# Nanobody variants against alkaline-shock protein

Target, alkaline-shock protein: MSGKFDNSRGNVKIANSVIAKIAGYAATSCYGVVGMATSGGKDGIAKLLKREMMDRGVKVKLGENGIDISLYIIVEYGTNINAIGEVIRSSVKYKVEEMSGLNVNTVDVNVEGIRVN

Starting nanobody (VHH), numbered sequentially rather than by an antibody scheme: QLQLVESGGGLVQAGGSMRLSCAASGSISGKLMGWHRQAPGKQRELVAAIILDYPFYDDSVKGRFTISRDNTKNTVYLQMNSLKVEDTAVYYCARLILTINGFKPYWGQGTQVTVSS

A model of the two together, with the target as the first chain:
Amino acid sequence: MSGKFDNSRGNVKIANSVIAKIAGYAATSCYGVVGMATSGGKDGIAKLLKREMMDRGVKVKLGENGIDISLYIIVEYGTNINAIGEVIRSSVKYKVEEMSGLNVNTVDVNVEGIRVN
Amino acid sequence: QLQLVESGGGLVQAGGSMRLSCAASGSISGKLMGWHRQAPGKQRELVAAIILDYPFYDDSVKGRFTISRDNTKNTVYLQMNSLKVEDTAVYYCARLILTINGFKPYWGQGTQVTVSS
Repeated sequence: MSGKFDNSRGNVKIANSVIAKIAGYAATSCYGVVGMATSGGKDGIAKLLKREMMDRGVKVKLGENGIDISLYIIVEYGTNINAIGEVIRSSVKYKVEEMSGLNVNTVDVNVEGIRVN
Repeated sequence: QLQLVESGGGLVQAGGSMRLSCAASGSISGKLMGWHRQAPGKQRELVAAIILDYPFYDDSVKGRFTISRDNTKNTVYLQMNSLKVEDTAVYYCARLILTINGFKPYWGQGTQVTVSS
């Protein structure tokens, strides 16, 4: 008995949250990534998000041909930002496509801060 | 194709608790799983979903229901607390596929939950 699409407004909101969690999980699993961050607050100062809230550092836009993902991250001091950006884009695209089945058009990586130990 | 078998339904008084189980025929690791319900005369609706260990809930059940999984037993659970007469429905476990229009569910046979006053 095949199911039909479950596309109510509430389900689309949950679907976006699911994609954001997968993307955050994949990004934070990459070397040099401390965690997800807010894209800026009232002060414009990025804050490191707790793991259970990491989807708040991800913006997801669903479209006809797939999804666009924007990541907002904090990285370790001394991290090669250019190299890590390529790894993050590849890893997030791969993991989101693997776990969701959706096509990922773009993954934008925005470094919001650097953690100094 | 993943086969899903729900169990644990029955009659319960309002304010009571009940735990549903969903045994899968194969691995659920990394898969988006969920529970839908269908009340008499209503359309089937998503109640809860889980990816990895991150749960998502419809607003009508937040704070009362808990979805969880045990990947070693290939089993998904729905713990239902503070049950209301309005929770009376057939509950369906589902494998959920994300689409641009929401979820495409593949569900089992369902288990009846009846909440009496």

All structures and binding outcomes here are predictions from a model, and none has been measured in an assay.

## G102H

The starting design is the first template. Its G102, in CDR3, lies at the edge of contact with target D6 and N7. Histidine here is predicted to be damaging, and the template stays as it is. The model cannot place the mutant with confidence, so its contacts are unknown. The loop may have little room for a side chain, or may need a backbone shape that glycine adopts easily.

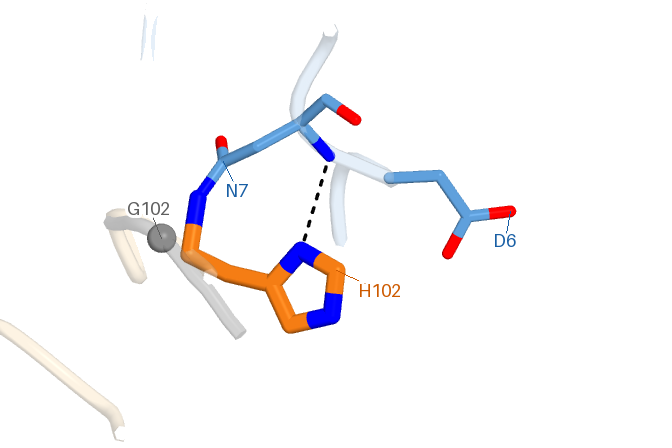
G102H beside target D6 and N7, with the old residue in gray, the new side chain in orange and target residues in blue. Throughout, dashed lines are the polar contacts of just the one model drawn; some don't hold up in repeat predictions, and the text doesn't count them.

## Y54M

Binder Y54, in CDR2, rests against target K21 and M54. With methionine in its place, the nanobody is far less likely to bind, by the model, and the substitution is dropped. No reliable complex emerges. A flat ring probably covers the hydrocarbon parts of these target side chains in a way that a flexible chain cannot.

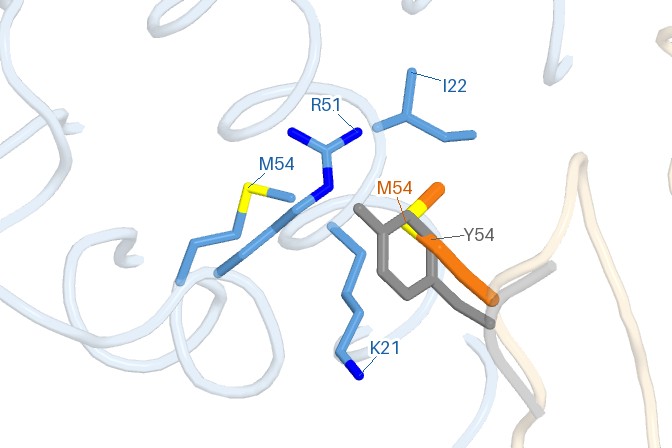
Y54M with target K21, I22, R51 and M54.

## L52M

L52, also in CDR2, contacts target Y25 and M99. Methionine is predicted to be tolerated, with no clear gain, so the template keeps leucine. The new side chain meets the same target residues, which suggests that this patch accepts hydrophobic side chains of similar size whether or not they are branched.

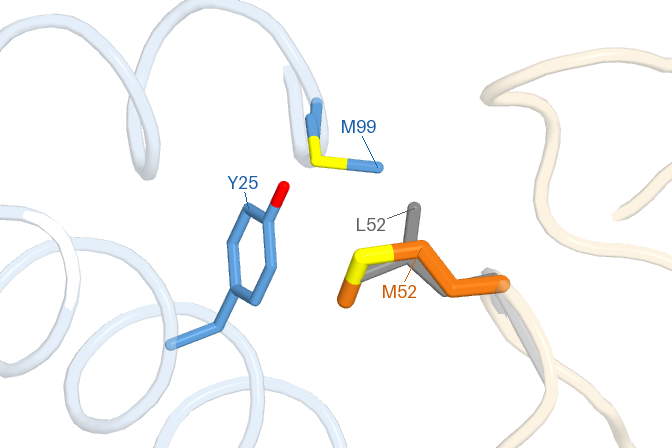
L52M next to target Y25 and M99.

## F56M

F56 in CDR2 lies along a target helix, touching I14, S17, V18 and K21. The model rates the methionine mutant less likely to bind, and phenylalanine stays. The mutant's placement is too uncertain to describe. A broad, rigid ring can span neighboring helical turns, and methionine plausibly covers that surface less well despite being hydrophobic.

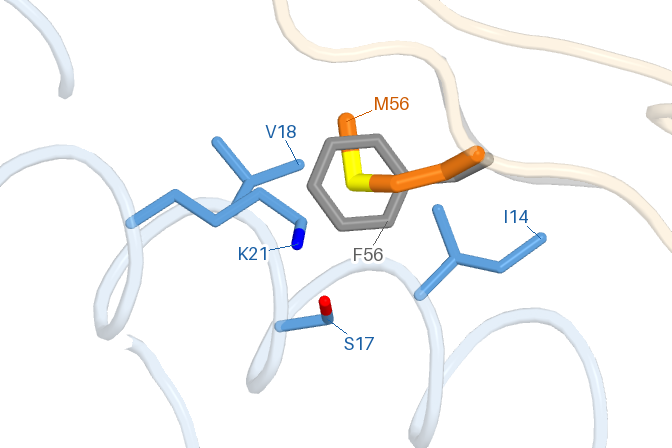
F56M and target residues I14, S17, V18 and K21.

## L98D + G102Y

Both substitutions fall in CDR3, where L98 sits against target A15, S100 and L102, and binder G102 grazes target D6 and N7. Together they are predicted to be severely damaging, and neither is kept. The model finds no dependable binding arrangement. Aspartate may bury a charge in a largely nonpolar site, and tyrosine may crowd the loop, but this mutant cannot separate the two effects.

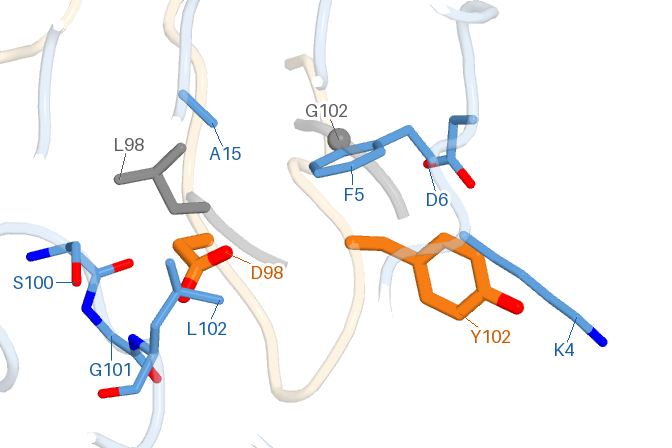
L98D + G102Y among target K4, F5, D6, A15, S100, G101 and L102.

## L32W

In CDR1, L32 touches target V18. Tryptophan makes the nanobody much less likely to bind, by the model, so leucine remains. There is no trustworthy structure to inspect. Size is the likely problem, since both residues are hydrophobic but an indole ring needs considerably more space against the target helix.

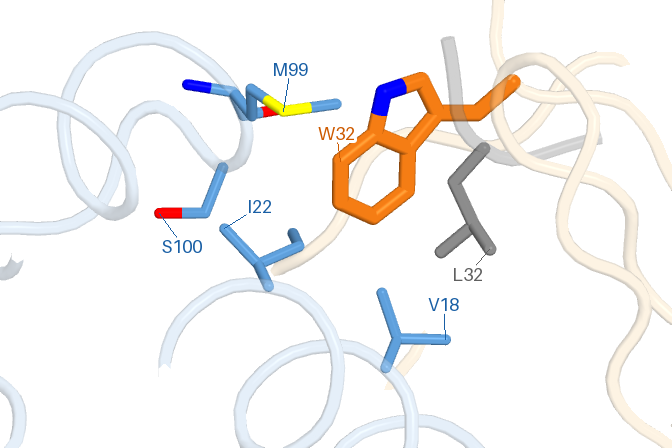
L32W with target V18, I22, M99 and S100.

## T99I

T99 in CDR3 contacts F5, in the loop near the target's N-terminus. Isoleucine is predicted to be advantageous, and this mutant becomes the template.

Binder I99 still meets target F5. Nearby, binder L98 gains target I19, while binder K104 loses its contact with F5. Isoleucine keeps threonine's branching next to the backbone but replaces the hydroxyl with hydrocarbon, which may suit the nonpolar surroundings and help seat the loop.

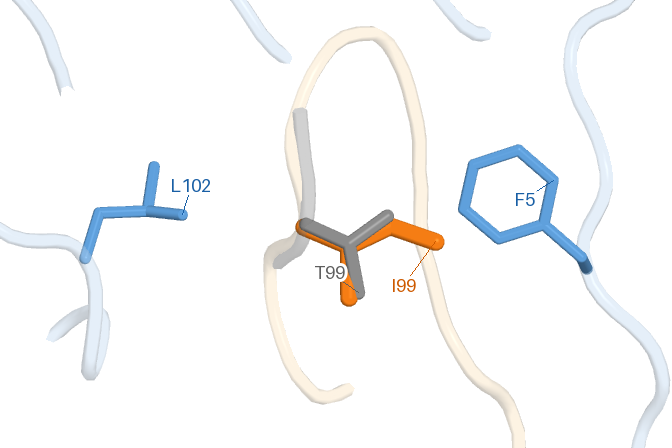
T99I beside target F5 and L102.

## L98W

In the new template, CDR3 residue L98 is surrounded by target A15, I19, S100 and L102. A change to tryptophan is predicted to be highly damaging and is not carried forward. The model cannot settle on a complex. Because tryptophan adds no charge, the result suggests that space is limited at this site.

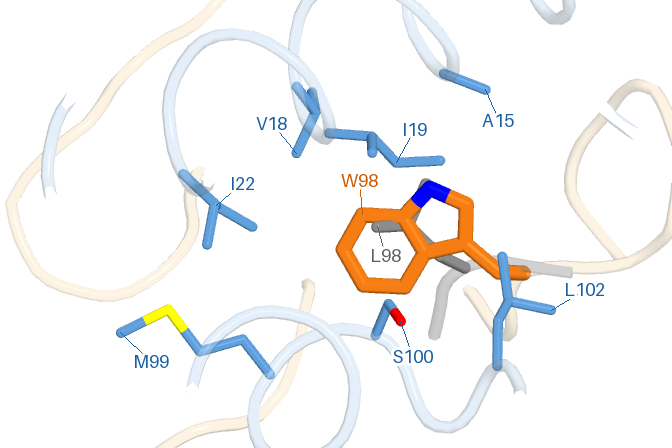
L98W among target A15, V18, I19, I22, M99, S100 and L102.

## Y54F

This substitution removes the hydroxyl from the CDR2 tyrosine that lies against target K21 and M54. By the model, the mutant is more likely to bind, and Y54F joins T99I in the template.

Binder F54 retains those partners and also reaches target Y25 and R51. Binder D53 forms a salt bridge with R51, and binder Y106 picks up target S2. Without a hydroxyl that needs water or a hydrogen-bond partner, the ring may settle further into the patch and bring its neighbor D53 within reach of the arginine.

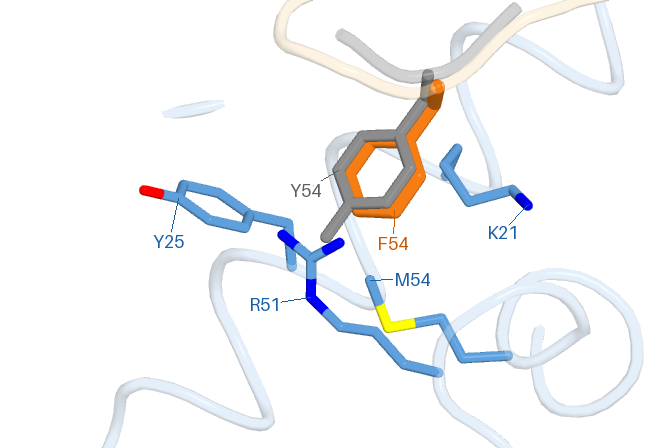
Y54F with target K21, Y25, R51 and M54.

## F103E

F103 in CDR3 makes a backbone-to-backbone hydrogen bond with target D6 and lies against target N11, I14 and A15. Glutamate is predicted to be damaging, so the template is unchanged.

The nanobody shifts on the target, leaving E103 in contact with only target I14. Binder L46 also loses target N11, and binder Y106 loses target S2. A carboxylate is probably a poor replacement for a ring on this mostly nonpolar surface. The loss of the D6 bond suggests that even a backbone interaction can depend on side-chain fit.

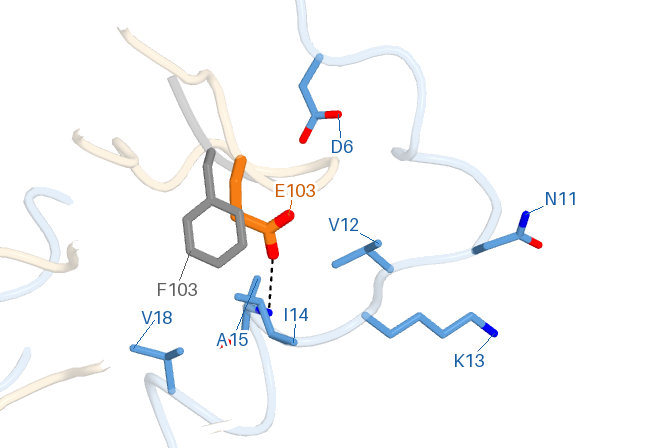
F103E and target D6, N11, V12, K13, I14, A15 and V18.

## F54D + I99L

F54 in CDR2 contacts target K21, Y25, R51 and M54, while I99 in CDR3 contacts target F5. The double mutant is far less likely to bind, by the model, and both substitutions are set aside.

Binder D54 touches target K21 and forms a salt bridge with it, but the ring's other contacts disappear, as does the bridge from binder D53 to target R51. Binder L99 still meets F5, and binder P105 gains target K4. These changes point toward the missing ring as the main cost, though neither substitution is tested alone. The new salt bridge is not enough to rescue the mutant.

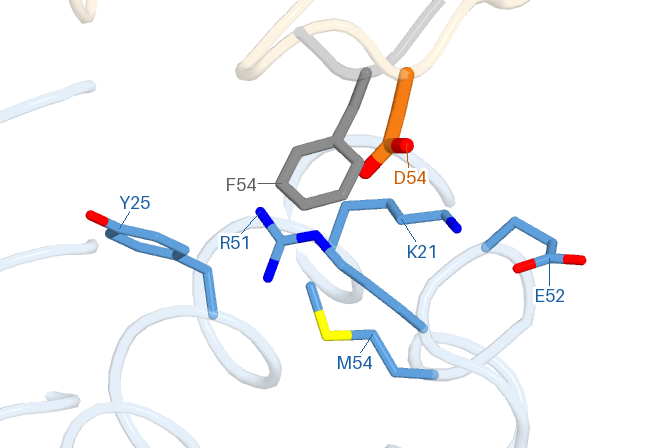
F54D with target K21, Y25, R51, E52 and M54.

## G102L

G102 in CDR3 now makes only glancing contact with target D6, N7, N11 and A15. Leucine is predicted to be strongly damaging, and glycine is retained. No binding geometry can be assigned with confidence. Since both polar histidine and nonpolar leucine fare badly, bulk or backbone shape is a likelier explanation than polarity.

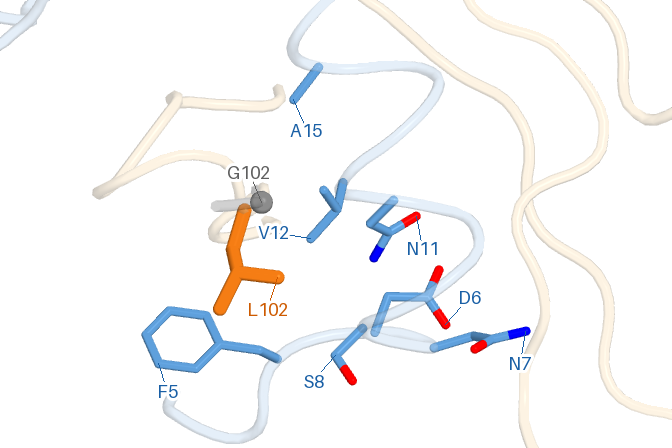
G102L among target F5, D6, N7, S8, N11, V12 and A15.

## G30N + L98V

G30 in CDR1 scarcely reaches target M99, and L98 in CDR3 contacts target A15, I19, S100 and L102. The pair is predicted to be advantageous, and both enter the template alongside T99I and Y54F.

Binder N30 now rests on target M99. Binder V98 contacts target V18, I19 and L102, and its backbone forms a hydrogen bond with that of target G101. Framework W107 loses target G3. The shorter valine may let CDR3 approach closely enough for the backbone bond, while asparagine adds surface in CDR1. Either or both could account for the gain.

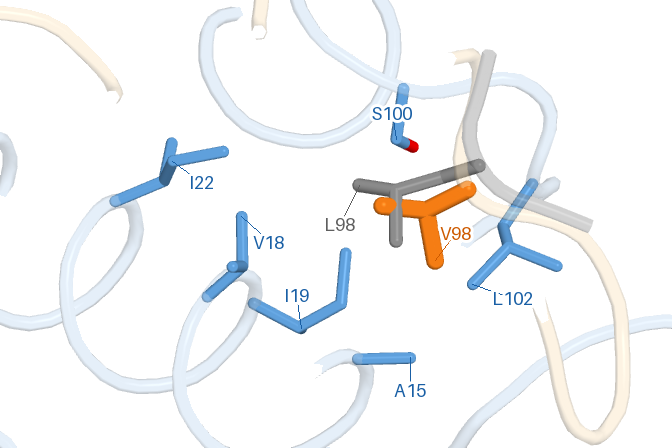
L98V with target A15, V18, I19, I22, S100 and L102.

## N30F

Binder N30, in CDR1, lies against target M99. The model finds the phenylalanine mutant less likely to bind, so asparagine stays. F30 still touches M99, but binder F54 loses target Y25 and binder V98 loses target V18. Accommodating the larger ring may disturb the fit of the other loops.

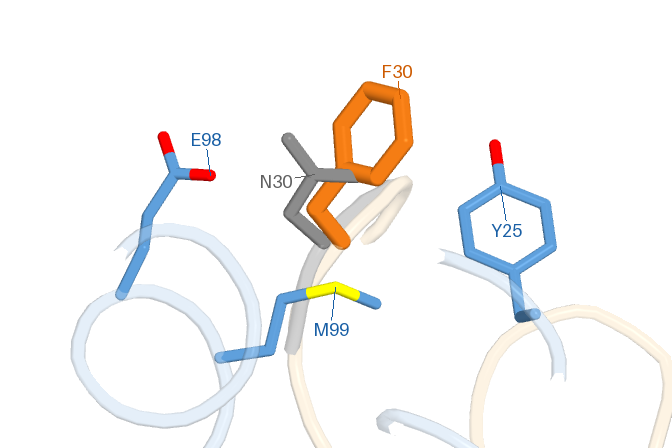
N30F next to target Y25, E98 and M99.

## I51V

I51 in CDR2 contacts target I22 and M99. Shortening it to valine is predicted to be damaging, and the template keeps isoleucine.

V51 touches target V18 and I22 but no longer M99. In CDR3, V98 gains target S100 while losing V18 and the backbone bond to target G101, and binder I100 loses target L102. Isoleucine's length and shape may help position the nanobody across the target helices, so that a small trim affects another loop.

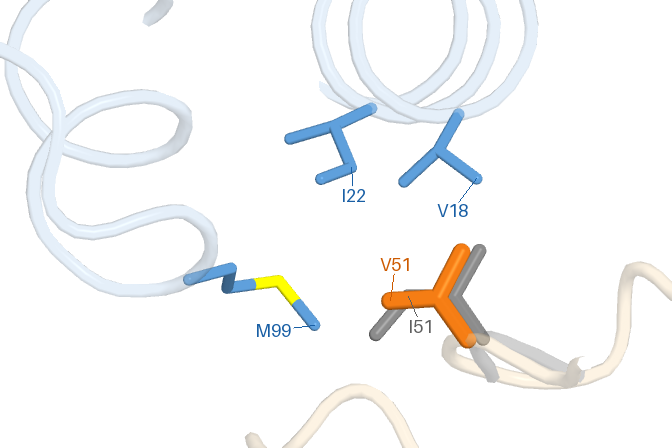
I51V beside target V18, I22 and M99.

## N101S

N101 in CDR3 only brushes target D6, N7, V12 and L62. With serine, the nanobody is less likely to bind, by the model, and the substitution is not adopted.

S101 stays in marginal contact with target D6, N7 and V12. Binder V98 trades target V18 and the G101 backbone bond for target S100, while binder I100 moves from target L102 to E64. Asparagine may therefore matter through the shape it gives CDR3 more than through its own contacts.

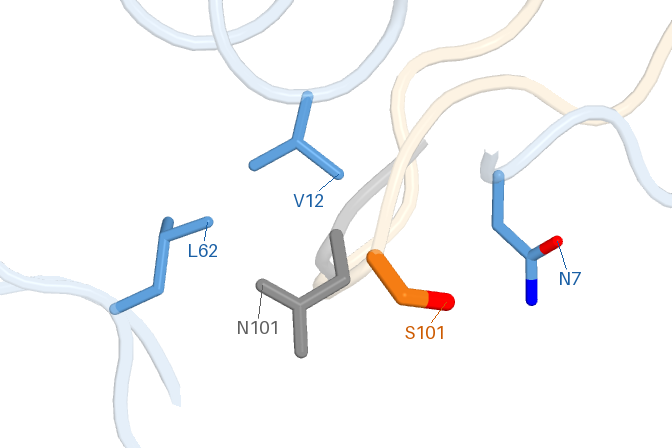
N101S with target N7, V12 and L62.

## F103L

CDR3 residue F103 covers target N11, I14 and A15 and bonds through its backbone to target D6. Leucine here is predicted to be damaging, leaving the template as it is.

L103 keeps N11 and A15 but loses I14 and the D6 bond. The hydrogen bonds from framework H36 to target D6 and from binder V98 to target G101 also disappear. Taken with F103E, this suggests that the site needs the ring's size and shape as well as a nonpolar surface.

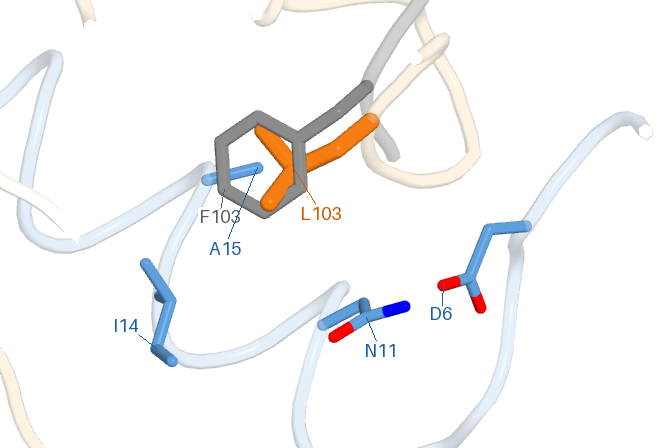
F103L and target D6, N11, I14 and A15.

## I99V

Binder I99, in CDR3, sits against target F5. The valine mutant is about as likely to bind as the template, by the model, and isoleucine is kept. V99 loses F5 and only skims target L102. Direct contact with F5 thus seems dispensable at this position, and the earlier gain over threonine may owe more to nonpolar character or loop shape.

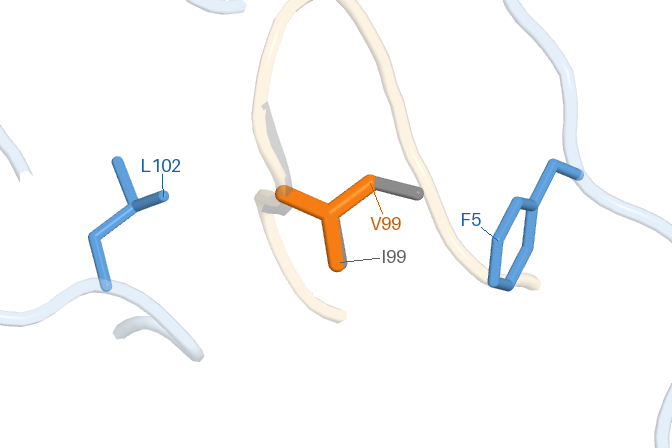
I99V beside target F5 and L102.

## I51M + I97T

I51 in CDR2 touches target I22 and M99, while I97 in CDR3 has only faint contact with target S100 and G101. This combination is predicted to be damaging, and neither substitution is retained.

Binder M51 keeps I22 and M99 and adds target K21. Binder T97 just reaches target S100, which binder V98 now contacts as well. These contacts do not explain the decline, and it cannot be assigned to either substitution alone.

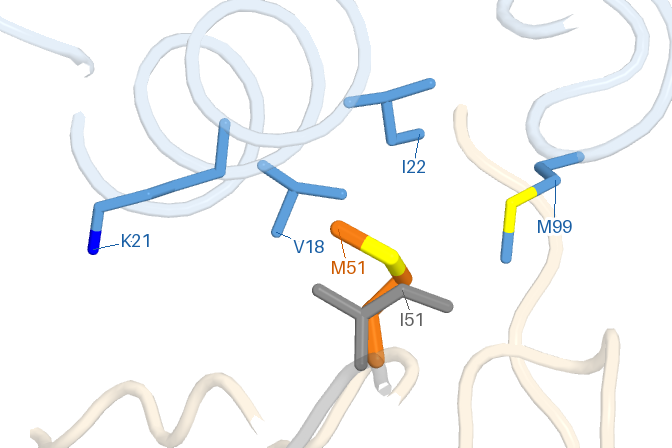
I51M with target V18, K21, I22 and M99.

## G30N + Y54F + L98V + T99I

The best design of the series carries these four substitutions. By the model, it is far more likely to bind than the starting nanobody, and its interface is predicted with confidence.

Final sequence: QLQLVESGGGLVQAGGSMRLSCAASGSISNKLMGWHRQAPGKQRELVAAIILDFPFYDDSVKGRFTISRDNTKNTVYLQMNSLKVEDTAVYYCARLIVIINGFKPYWGQGTQVTVSS

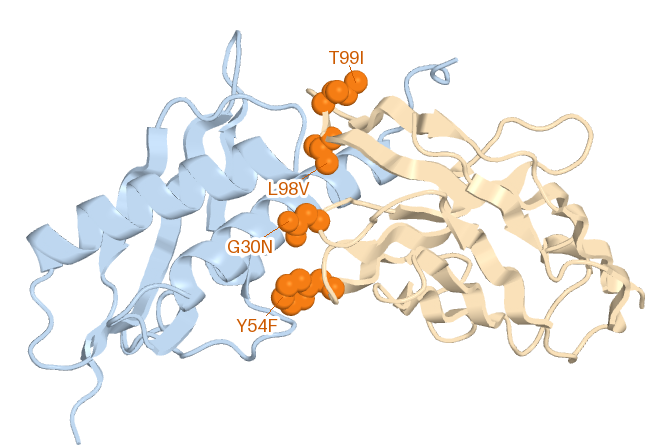
The whole final complex, with the target in pale blue, the binder in pale orange and the side chains that differ from the start as orange spheres.

## What this target wants from a binder

The predictions favor a closely fitted, mostly hydrophobic surface against the target's helical face from N11 to Y25 and the nearby stretch from M99 to L102. Phenylalanines at binder positions 54, 56 and 103 appear to carry much of it. F54 meets target K21, Y25, R51 and M54, F56 spans the helix from I14 to K21, and F103 covers N11, I14 and A15. Every mutant with a nonaromatic residue at one of these positions is predicted to fare worse.

Between the rings, the model prefers aliphatic side chains of moderate size: leucine at binder position 32, isoleucine at 51, leucine or methionine at 52, and isoleucine or valine at 99. Valine at 98 and asparagine at 30 are favored as a pair. Binder N101 and G102 are preferred despite their slight contacts, probably because they support the shape of CDR3.

The favored complex also has backbone hydrogen bonds from binder V98, F103 and P105 to target G101, D6 and G3, respectively. Binder H36 bonds to target D6, and binder D53 forms a salt bridge with target R51. Several of these interactions vanish after substitutions elsewhere, so each change is best judged across the whole interface.

The predictions argue against tryptophan at binder position 32 or 98, phenylalanine at 30, and bulky replacements for the glycine at 102. They also disfavor acidic residues on the nonpolar patches, directly at binder position 103 and, with the uncertainty of paired substitutions, at 54 and 98.